The surface covered by this nanobody was a largely helical patch on HPr, the phosphocarrier protein of the phosphotransferase system, from Eubacteriales. It combined nonpolar and positively charged side chains on helices with a histidine and a serine in adjoining loops.

Target sequence: MERKVTIVNASGLHARPAGMFVKKASEFKSSVEIEFNGKKINAKSIMGVMSLGLAKGNEIKIIANGEDAQSALDALVALVESGFGE

Starting nanobody (VHH): QVQLQESGGGLVQAGGSLRLSCAASGRTSSIISVGWFRQAPGKEREFVATVFWEDGLAVYADFVKGRFTLSRDNAKNMVYLQMNSLKPEDTAVYYCGALTKDPGSFSEGYYDYWGQGTQVTVSS

The predicted pose of the binder on its target:
């Protein structure tokens, strides 16, 4: 399963938004990955997420596989679209 | 200015536990997060975990794998790192560091204030 979503917060996925994303992703049993610019990383890895350098306006693909994949995608897309509380 | 002091390090056998404490003093209202780094001989200081003071959001390095738990007591300006299931490769000097500005990453260069470090030694 996969969903595309655009980063909307001014700071992008800097340390705090990245931490929020990783924590949310880690609440699900499904595997979760982010694909951006041909690079695919483990969304449950803080170092992986930070390595993408995501900024406002970047479109990413969130990829989830497992029994709770739909719930994972729904939660993560909602978090991104909320702008991480910014 | 923020001052940090670590405590709780020591010698422990593999599989054992230690609890590290970081006491913050000074202008603690400026702290955004307090975290733990470690440095083994001949290696660079590496990120272990951090907690954001506003909401208690904790972020852990991948190698932690659920073995370490960060907690905070904002009323006492304390951060605790509970380390369980310790391995010889966890042997290092552990430092607490404080962020007072919104960082771009968790690299050590973003931390403005550091403690003196506490030695953790895990014997096999």
């Amino acid at each position: 399963m996969e969903r595309k979503v655009t980063i909307v917060n001014a700071s992008g996925l800097h340390a705090r938004p990245a931490g929020m994303f990783v924590k949310k992703a880690s609440e699900f049993k499904s595997s979760v990955e982010i694909e951006f610019n041909g690079k695919k990383i483990n969304a449950k890895s803080i170092m992986g997420v930070m390595s993408l350098g995501l900024a406002k306006g970047n479109e990413i693909k969130i990829i989830a596989n497992g029994e709770d994949a739909q719930s994972a995608l729904d939660a993560l897309v909602a978090l991104v679209e909320s702008g991480f509380g910014e | 200015q923020v001052q940090l002091q670590e405590s709780g390090g020591g010698l422990v056998q593999a599989g054992g536990s230690l609890r590290l404490s970081c006491a913050a003093s000074g202008r603690t209202s400026s702290i955004i997060s307090v975290g733990w780094f470690r440095q083994a001989p001949g290696k660079e200081r590496e990120f272990v975990a951090t907690v954001f003071w506003e909401d208690g959001l904790a972020v852990y390095a991948d190698f932690v794998k659920g073995r370490f738990t960060l907690s905070r007591d904002n009323a006492k300006n304390m951060v605790y790192l509970q380390m369980n299931s310790l391995k010889p490769e966890d042997t290092a000097v552990y430092y607490c560091g404080a962020l007072t500005k919104d960082p771009g990453s968790f690299s050590e260069g973003y931390y403005d204030y550091w403690g003196q470090g506490t030695q953790v030694t895990v014997s096999s």

Every structure and binding outcome described here came from computation, and none was measured in an experiment. Residues are numbered sequentially along each chain rather than by an antibody scheme, and all mutations were in the binder.

At the start, the binder's CDR2 loop placed Phe52 against target Arg16, which also formed a salt bridge with binder Asp55. In the same loop, Leu57 lay on target Gly19, Met20 and Lys23, and Val59 on target Gly19 and Ile46. Framework Asp62 hydrogen-bonded to target Ser45. From CDR3, Asp102 hydrogen-bonded to target His14, Pro103 rested on target Ala15, and Phe106 met target Ala15 and Ile46.

## Round 1: Gly104Pro

Gly104Pro, in CDR3, produced a large predicted gain and became the running best. The glycine had only grazed target His14, Ala15 and Met50, whereas the proline packed against His14. Binder Asp102 also gained hydrogen bonds, through its own backbone to target His14 and to the backbone of target Ala15 and Arg16. Proline restricts the main chain, so it may have held the loop in a suitable shape.

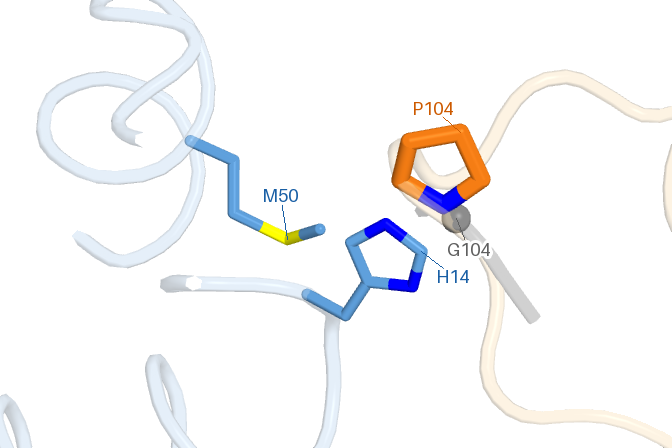
Gly104Pro is shown with target His14 and Met50, the old side chain in gray, the new one in orange and the target's residues in blue. Here and below, any dashes link polar atoms that lie close in one sampled model; the text follows the consensus of the predictions, so the two can differ.

## Round 2: Asp55Trp, Val59Gln, Asp102His

With Asp55Trp, Val59Gln and Asp102His, predicted affinity decreased sharply, and the variant could not be placed reliably on the target. Both aspartates had engaged target Arg16, and the valine had covered target Gly19 and Ile46. Removing negative charge near the arginine was a plausible cause, although the mutations could not be judged separately.

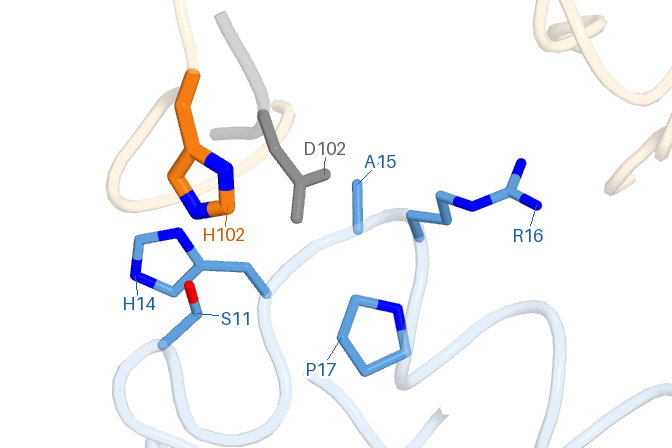
Asp102His is laid onto the earlier design's pose near target His14, Ala15 and Arg16.

## Round 3: Phe106Ile

The Phe106Ile variant was predicted to bind far more weakly than the running best. The CDR3 phenylalanine had spanned target Ala15, Ile46 and Met50, and no dependable complex emerged without it. Isoleucine is also hydrophobic, which suggested that this patch needed the reach or flat shape of the ring.

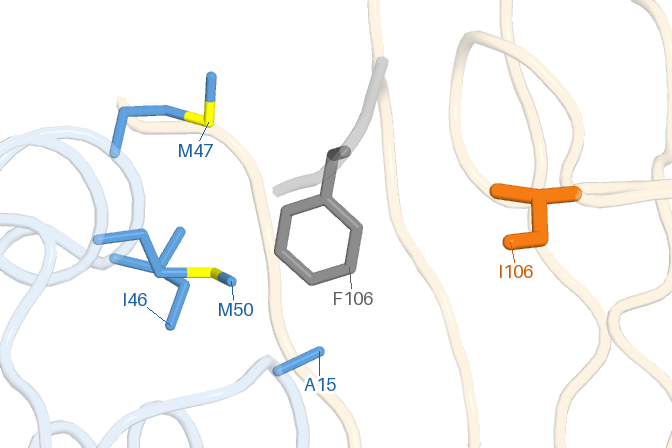
Phe106Ile is overlaid on the earlier pose with target Ala15, Ile46, Met47 and Met50.

## Round 4: Asp55Gly, Asp102Tyr, Phe106Leu

Combining Asp55Gly, Asp102Tyr and Phe106Leu was computed to be strongly unfavorable, and left the binding geometry uncertain. It removed the acid paired with target Arg16, the acid bonded to the target backbone and the ring over target Ile46. Any of these could have contributed.

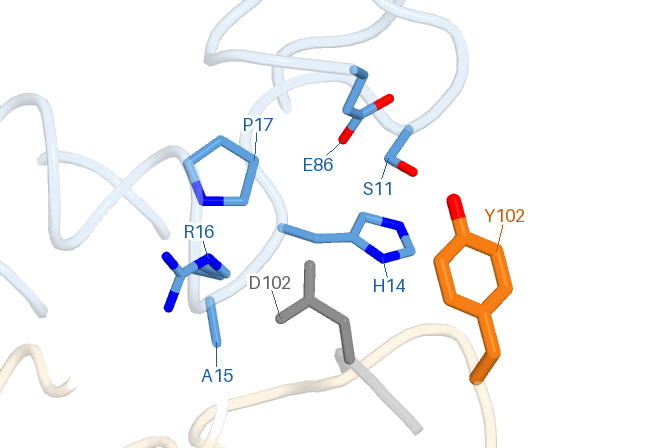
Asp102Tyr is modelled on the earlier pose beside target His14, Ala15, Arg16 and Pro17.

## Round 5: Ile32Tyr, Thr100Glu, Pro103Val

Predicted affinity increased with Ile32Tyr, Thr100Glu and Pro103Val, and all three were carried forward. In CDR1, Tyr32 brushed target Arg16, where isoleucine had made no lasting contact. In CDR3, position 100 stayed clear of the target, while Val103 kept the proline's main-chain hydrogen bond with target Ala15 but not its packing.

Elsewhere, binder Phe47 came to rest on target Met47, and binder Asp102 lost its hydrogen bonds to target His14 and Ala15. These mixed changes did not reveal which mutation helped.

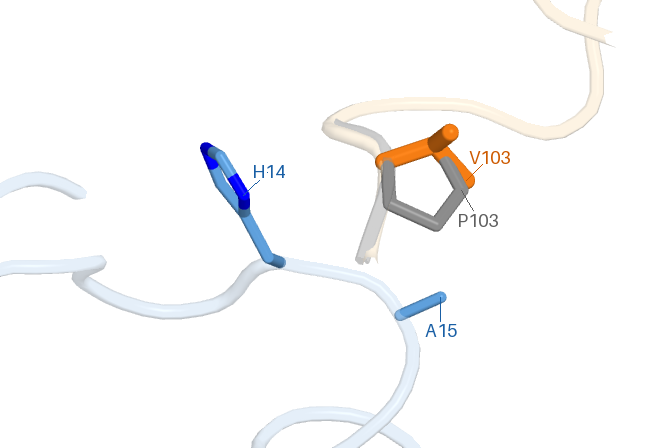
Pro103Val is shown beside target His14 and Ala15.

## Round 6: Ser33Ala

Ser33Ala left predicted affinity essentially unchanged and was not kept. Neither side chain at this CDR1 position held a steady contact with the target. Binder Asp102 regained its hydrogen bond to the backbone of target Ala15, without evident benefit.

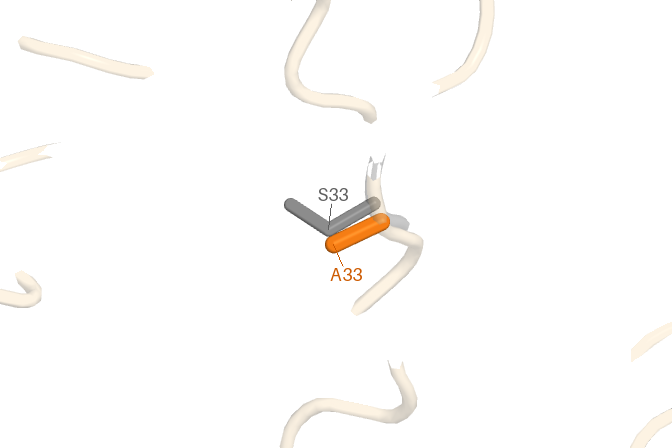
Ser33Ala is shown with no target residue close enough to draw.

## Round 7: Trp53Leu

With Trp53Leu, the nanobody was predicted to bind more tightly, and this variant became the running best. Neither residue engaged the target consistently, so the contacts did not explain the result. Because the position adjoins binder Phe52 in CDR2, an indirect effect on the loop was possible.

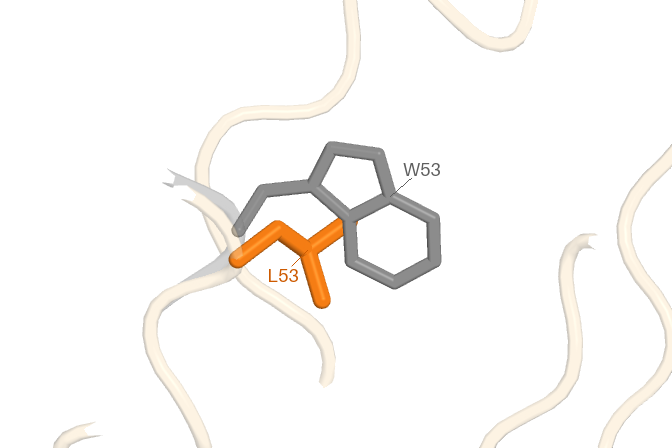
Trp53Leu appears without any target residue in drawing range.

## Round 8: Lys101Arg

Lys101Arg was computed to be about neutral, so lysine stayed. The exchange preserved a positive charge in CDR3, and neither side chain found a stable partner on the target.

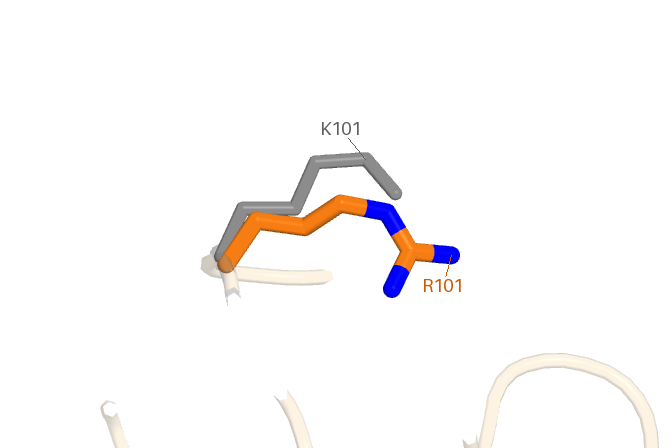
Lys101Arg is pictured with the target too distant to draw.

## Round 9: Glu54Lys

Glu54Lys made little difference to predicted binding and was set aside. This CDR2 position had no persistent target contact before or after, which probably explained why it tolerated a charge reversal directly beside binder Asp55.

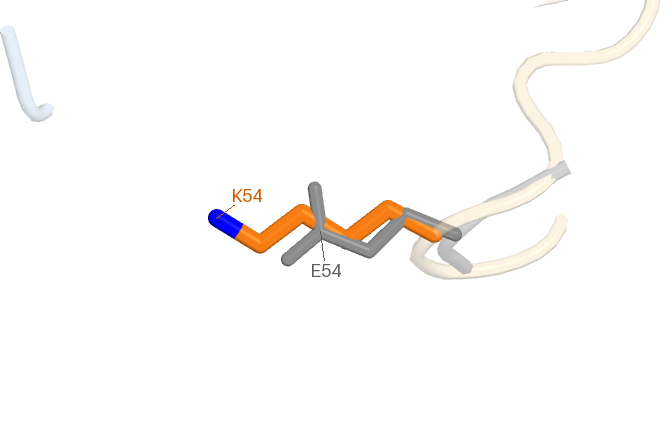
Glu54Lys is shown with no target residue nearby.

## Round 10: Ser33Ala

Ser33Ala, now tried in the design carrying Leu53, again gave neither a predicted gain nor a loss and was dropped. As before, the position stayed off the target while binder Asp102 recovered its bond to the backbone of target Ala15. An additional hydrogen bond in a model thus did not guarantee a better design.

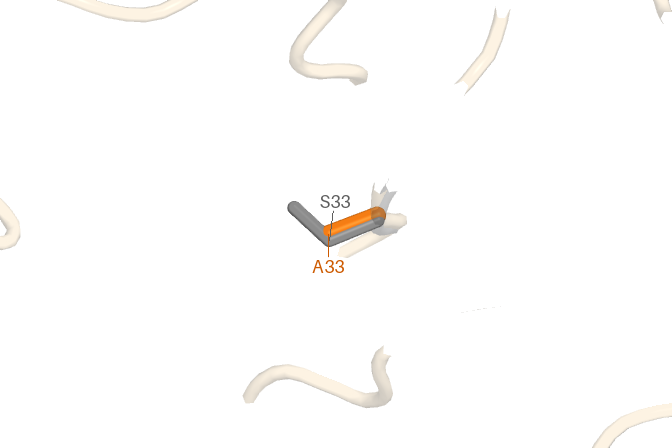
Ser33Ala appears again, with no target residue near enough to include.

## Round 11: Phe52Gln

Phe52Gln caused a large predicted loss. In the running best, this CDR2 ring lay against target Ala15 and Arg16, but the glutamine variant had no trustworthy placement. An aromatic face can pack against both a methyl group and an arginine side chain, and a flexible, polar amide probably made a poor substitute.

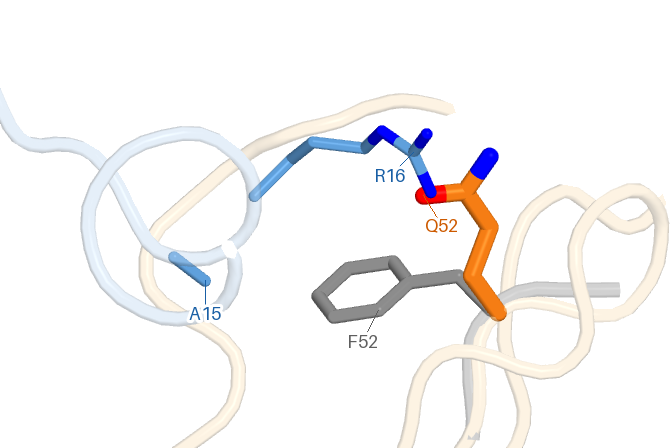
Phe52Gln is laid onto the earlier pose next to target Ala15 and Arg16.

## Round 12: Asp102Ile

Predicted affinity decreased greatly with Asp102Ile. The aspartate had packed against target Ala15 and Arg16 and hydrogen-bonded to the arginine's backbone, whereas isoleucine only rested on target His14. Binder Leu57, Pro104 and Phe106 lost their packing with target Gly19, His14 and Met47, respectively, although binder Asp62 gained packing with target Ser45. A hydrocarbon side chain cannot accept a hydrogen bond, and losing that anchor may have shifted the wider interface.

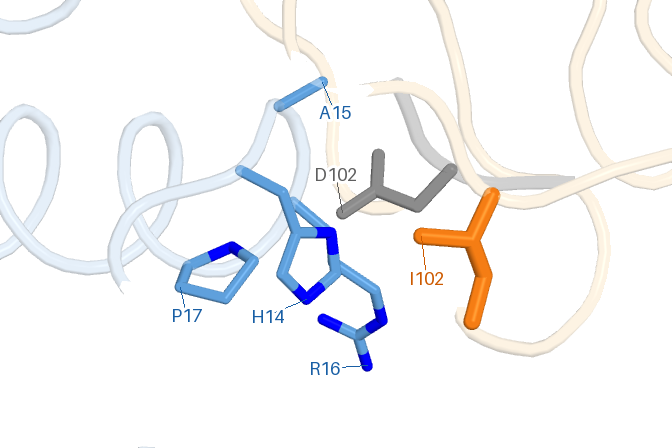
Asp102Ile is shown with target His14, Ala15, Arg16 and Pro17.

## Round 13: Asp102Pro

Asp102Pro was computed to be highly unfavorable. The proline kept none of the aspartate's contacts, binder Phe52 left target Ala15, and binder Phe106 left target Met47 and Met50. A new main-chain hydrogen bond between binder Pro104 and target Ala15 did not compensate, nor did packing of binder Asp62 against target Ser45. The result again suggested that the aspartate helped seat CDR3.

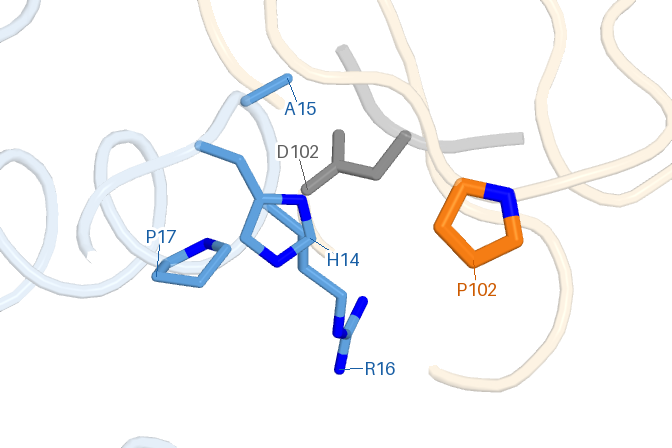
Asp102Pro is drawn alongside target His14, Ala15, Arg16 and Pro17.

## Round 14: Asp55Asn

The Asp55Asn variant was predicted to bind much more weakly. The salt bridge from CDR2 to target Arg16 gave way to a glancing contact. Asparagine is close to aspartate in size and shape but is uncharged, so this comparison pointed to the importance of the negative charge.

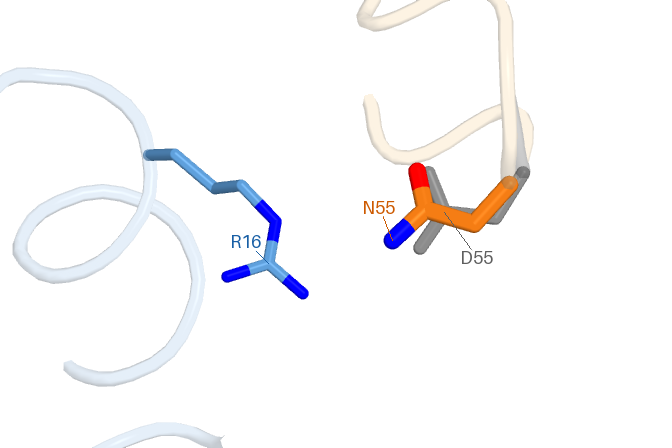
Asp55Asn is shown with target Arg16.

## Round 15: Phe52Val, Asp55Glu, Leu57Phe

A large predicted loss followed Phe52Val, Asp55Glu and Leu57Phe, with no reliable model of the complex. Glutamate preserved the charge facing target Arg16 but lengthened the side chain. Valine removed the ring beside that arginine, and phenylalanine added bulk where leucine had fitted over target Gly19. Keeping the charge was not enough in this combination.

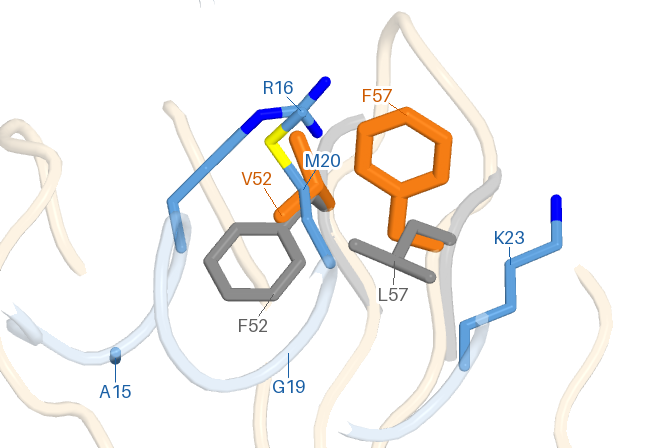
Leu57Phe and Phe52Val are overlaid on the earlier pose with target Ala15, Arg16, Gly19, Met20 and Lys23.

## Round 16: Phe52Ile, Pro104Thr, Phe106Leu

Together, Phe52Ile, Pro104Thr and Phe106Leu decreased predicted affinity steeply, and no convincing arrangement was found. Both rings that met target Ala15 had become smaller aliphatic groups, and the proline on target His14 was gone. Poorer packing and a looser CDR3 were both possible causes.

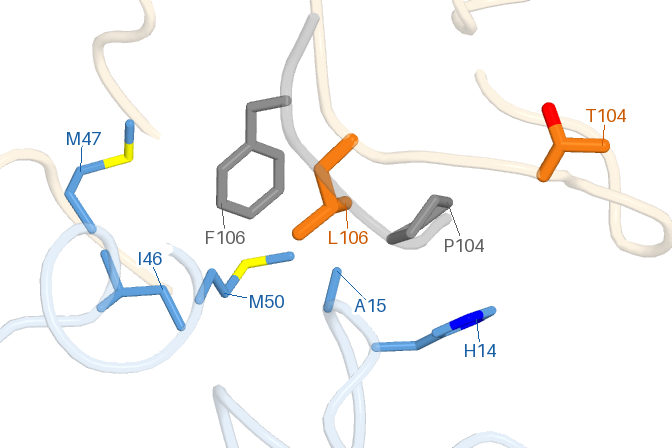
Phe106Leu and Pro104Thr are placed on the earlier pose near target His14, Ala15, Ile46, Met47 and Met50.

## Round 17: Tyr32Trp, Leu57Pro, Phe106Met

The set of Tyr32Trp, Leu57Pro and Phe106Met was computed to be very unfavorable, and its position on the target was unresolved. The tyrosine had only skimmed target Arg16, but the leucine and phenylalanine had covered much of the helical surface. Proline may have distorted CDR2, or methionine may have filled the ring's space poorly, but neither effect was isolated.

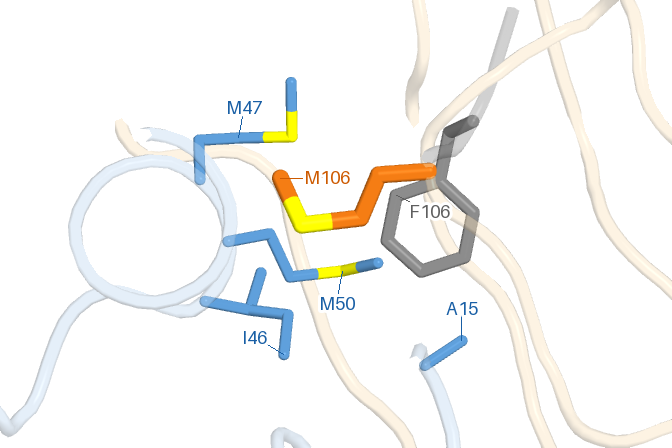
Phe106Met is modelled on the earlier pose with target Ala15, Ile46, Met47 and Met50.

## Round 18: Asp55Ala

Asp55Ala brought a large predicted loss and yielded no well-defined complex. A methyl group cannot replace the salt bridge to target Arg16. Like the asparagine variant, this one supported a need for an acidic side chain here.

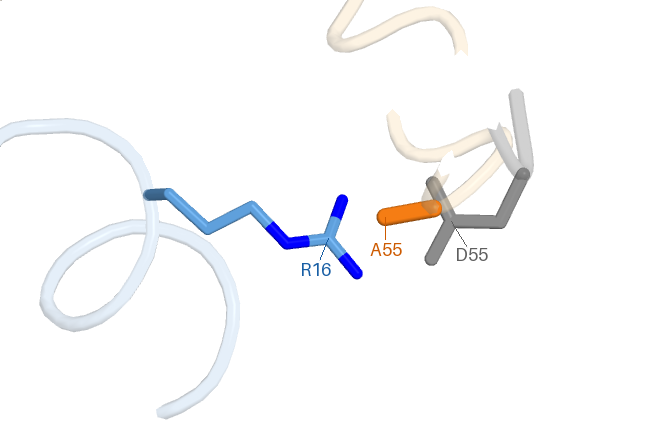
Asp55Ala is laid onto the earlier pose beside target Arg16.

## Round 19: Phe52Leu, Leu57Met, Asp102Gly

With Phe52Leu, Leu57Met and Asp102Gly, the nanobody was predicted to bind far more weakly and could not be positioned with confidence. The original residues had covered the target helix from Ala15 to Lys23. Earlier single mutations made positions 52 and 102 likely contributors, while the effect of the methionine remained unknown.

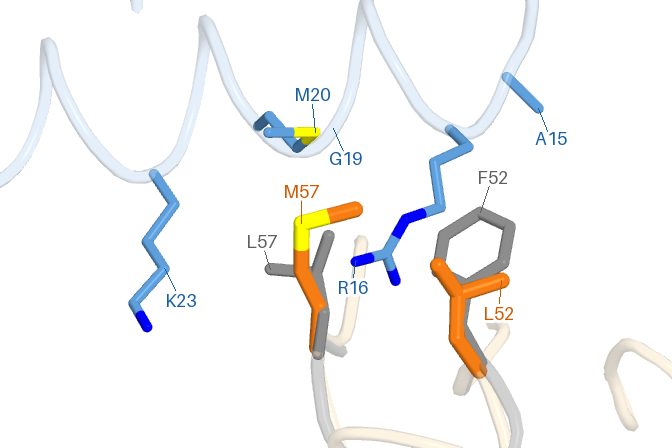
Leu57Met and Phe52Leu are overlaid on the earlier pose with target Ala15, Arg16, Gly19, Met20 and Lys23.

## The resulting design

The best design overall was that of round 7, which carried Ile32Tyr, Trp53Leu, Thr100Glu, Pro103Val and Gly104Pro. It was predicted to bind far more tightly than the starting nanobody, with a confidently modelled interface.

Final sequence: QVQLQESGGGLVQAGGSLRLSCAASGRTSSIYSVGWFRQAPGKEREFVATVFLEDGLAVYADFVKGRFTLSRDNAKNMVYLQMNSLKPEDTAVYYCGALEKDVPSFSEGYYDYWGQGTQVTVSS

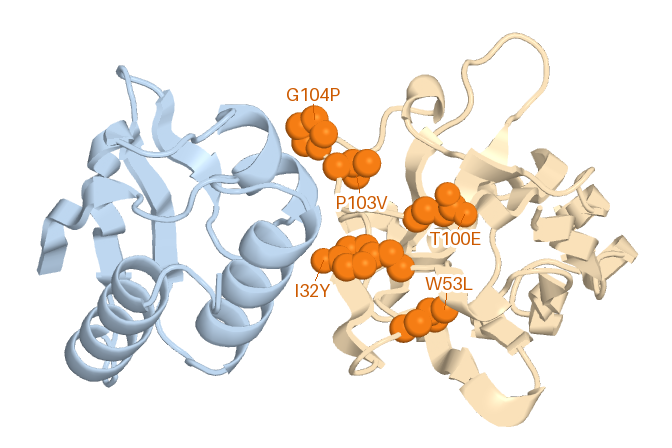
The whole final complex is shown with the target pale blue, the binder pale orange and the side chains that differ from the start as orange spheres.

The predictions favored a binder that surrounded target Arg16, with a negative charge at position 55 for the salt bridge, an aromatic ring at 52 for packing, and aspartate at 102 to hydrogen-bond to its backbone. They also favored phenylalanine at binder position 106, across target Ala15, Ile46, Met47 and Met50, and proline at 104, against target His14. Binder Leu57 and Val59 supplied further nonpolar packing, and Asp62 and the backbone of Val103 added hydrogen bonds, though none of these was tested alone.

Away from the contacts, binder positions 33, 54 and 101 tolerated the mutations tried, and leucine was preferred to tryptophan at 53. The changes to avoid, according to the predictions, were removing the charge of Asp55 or Asp102 and trading the rings of Phe52 or Phe106 for smaller or polar side chains.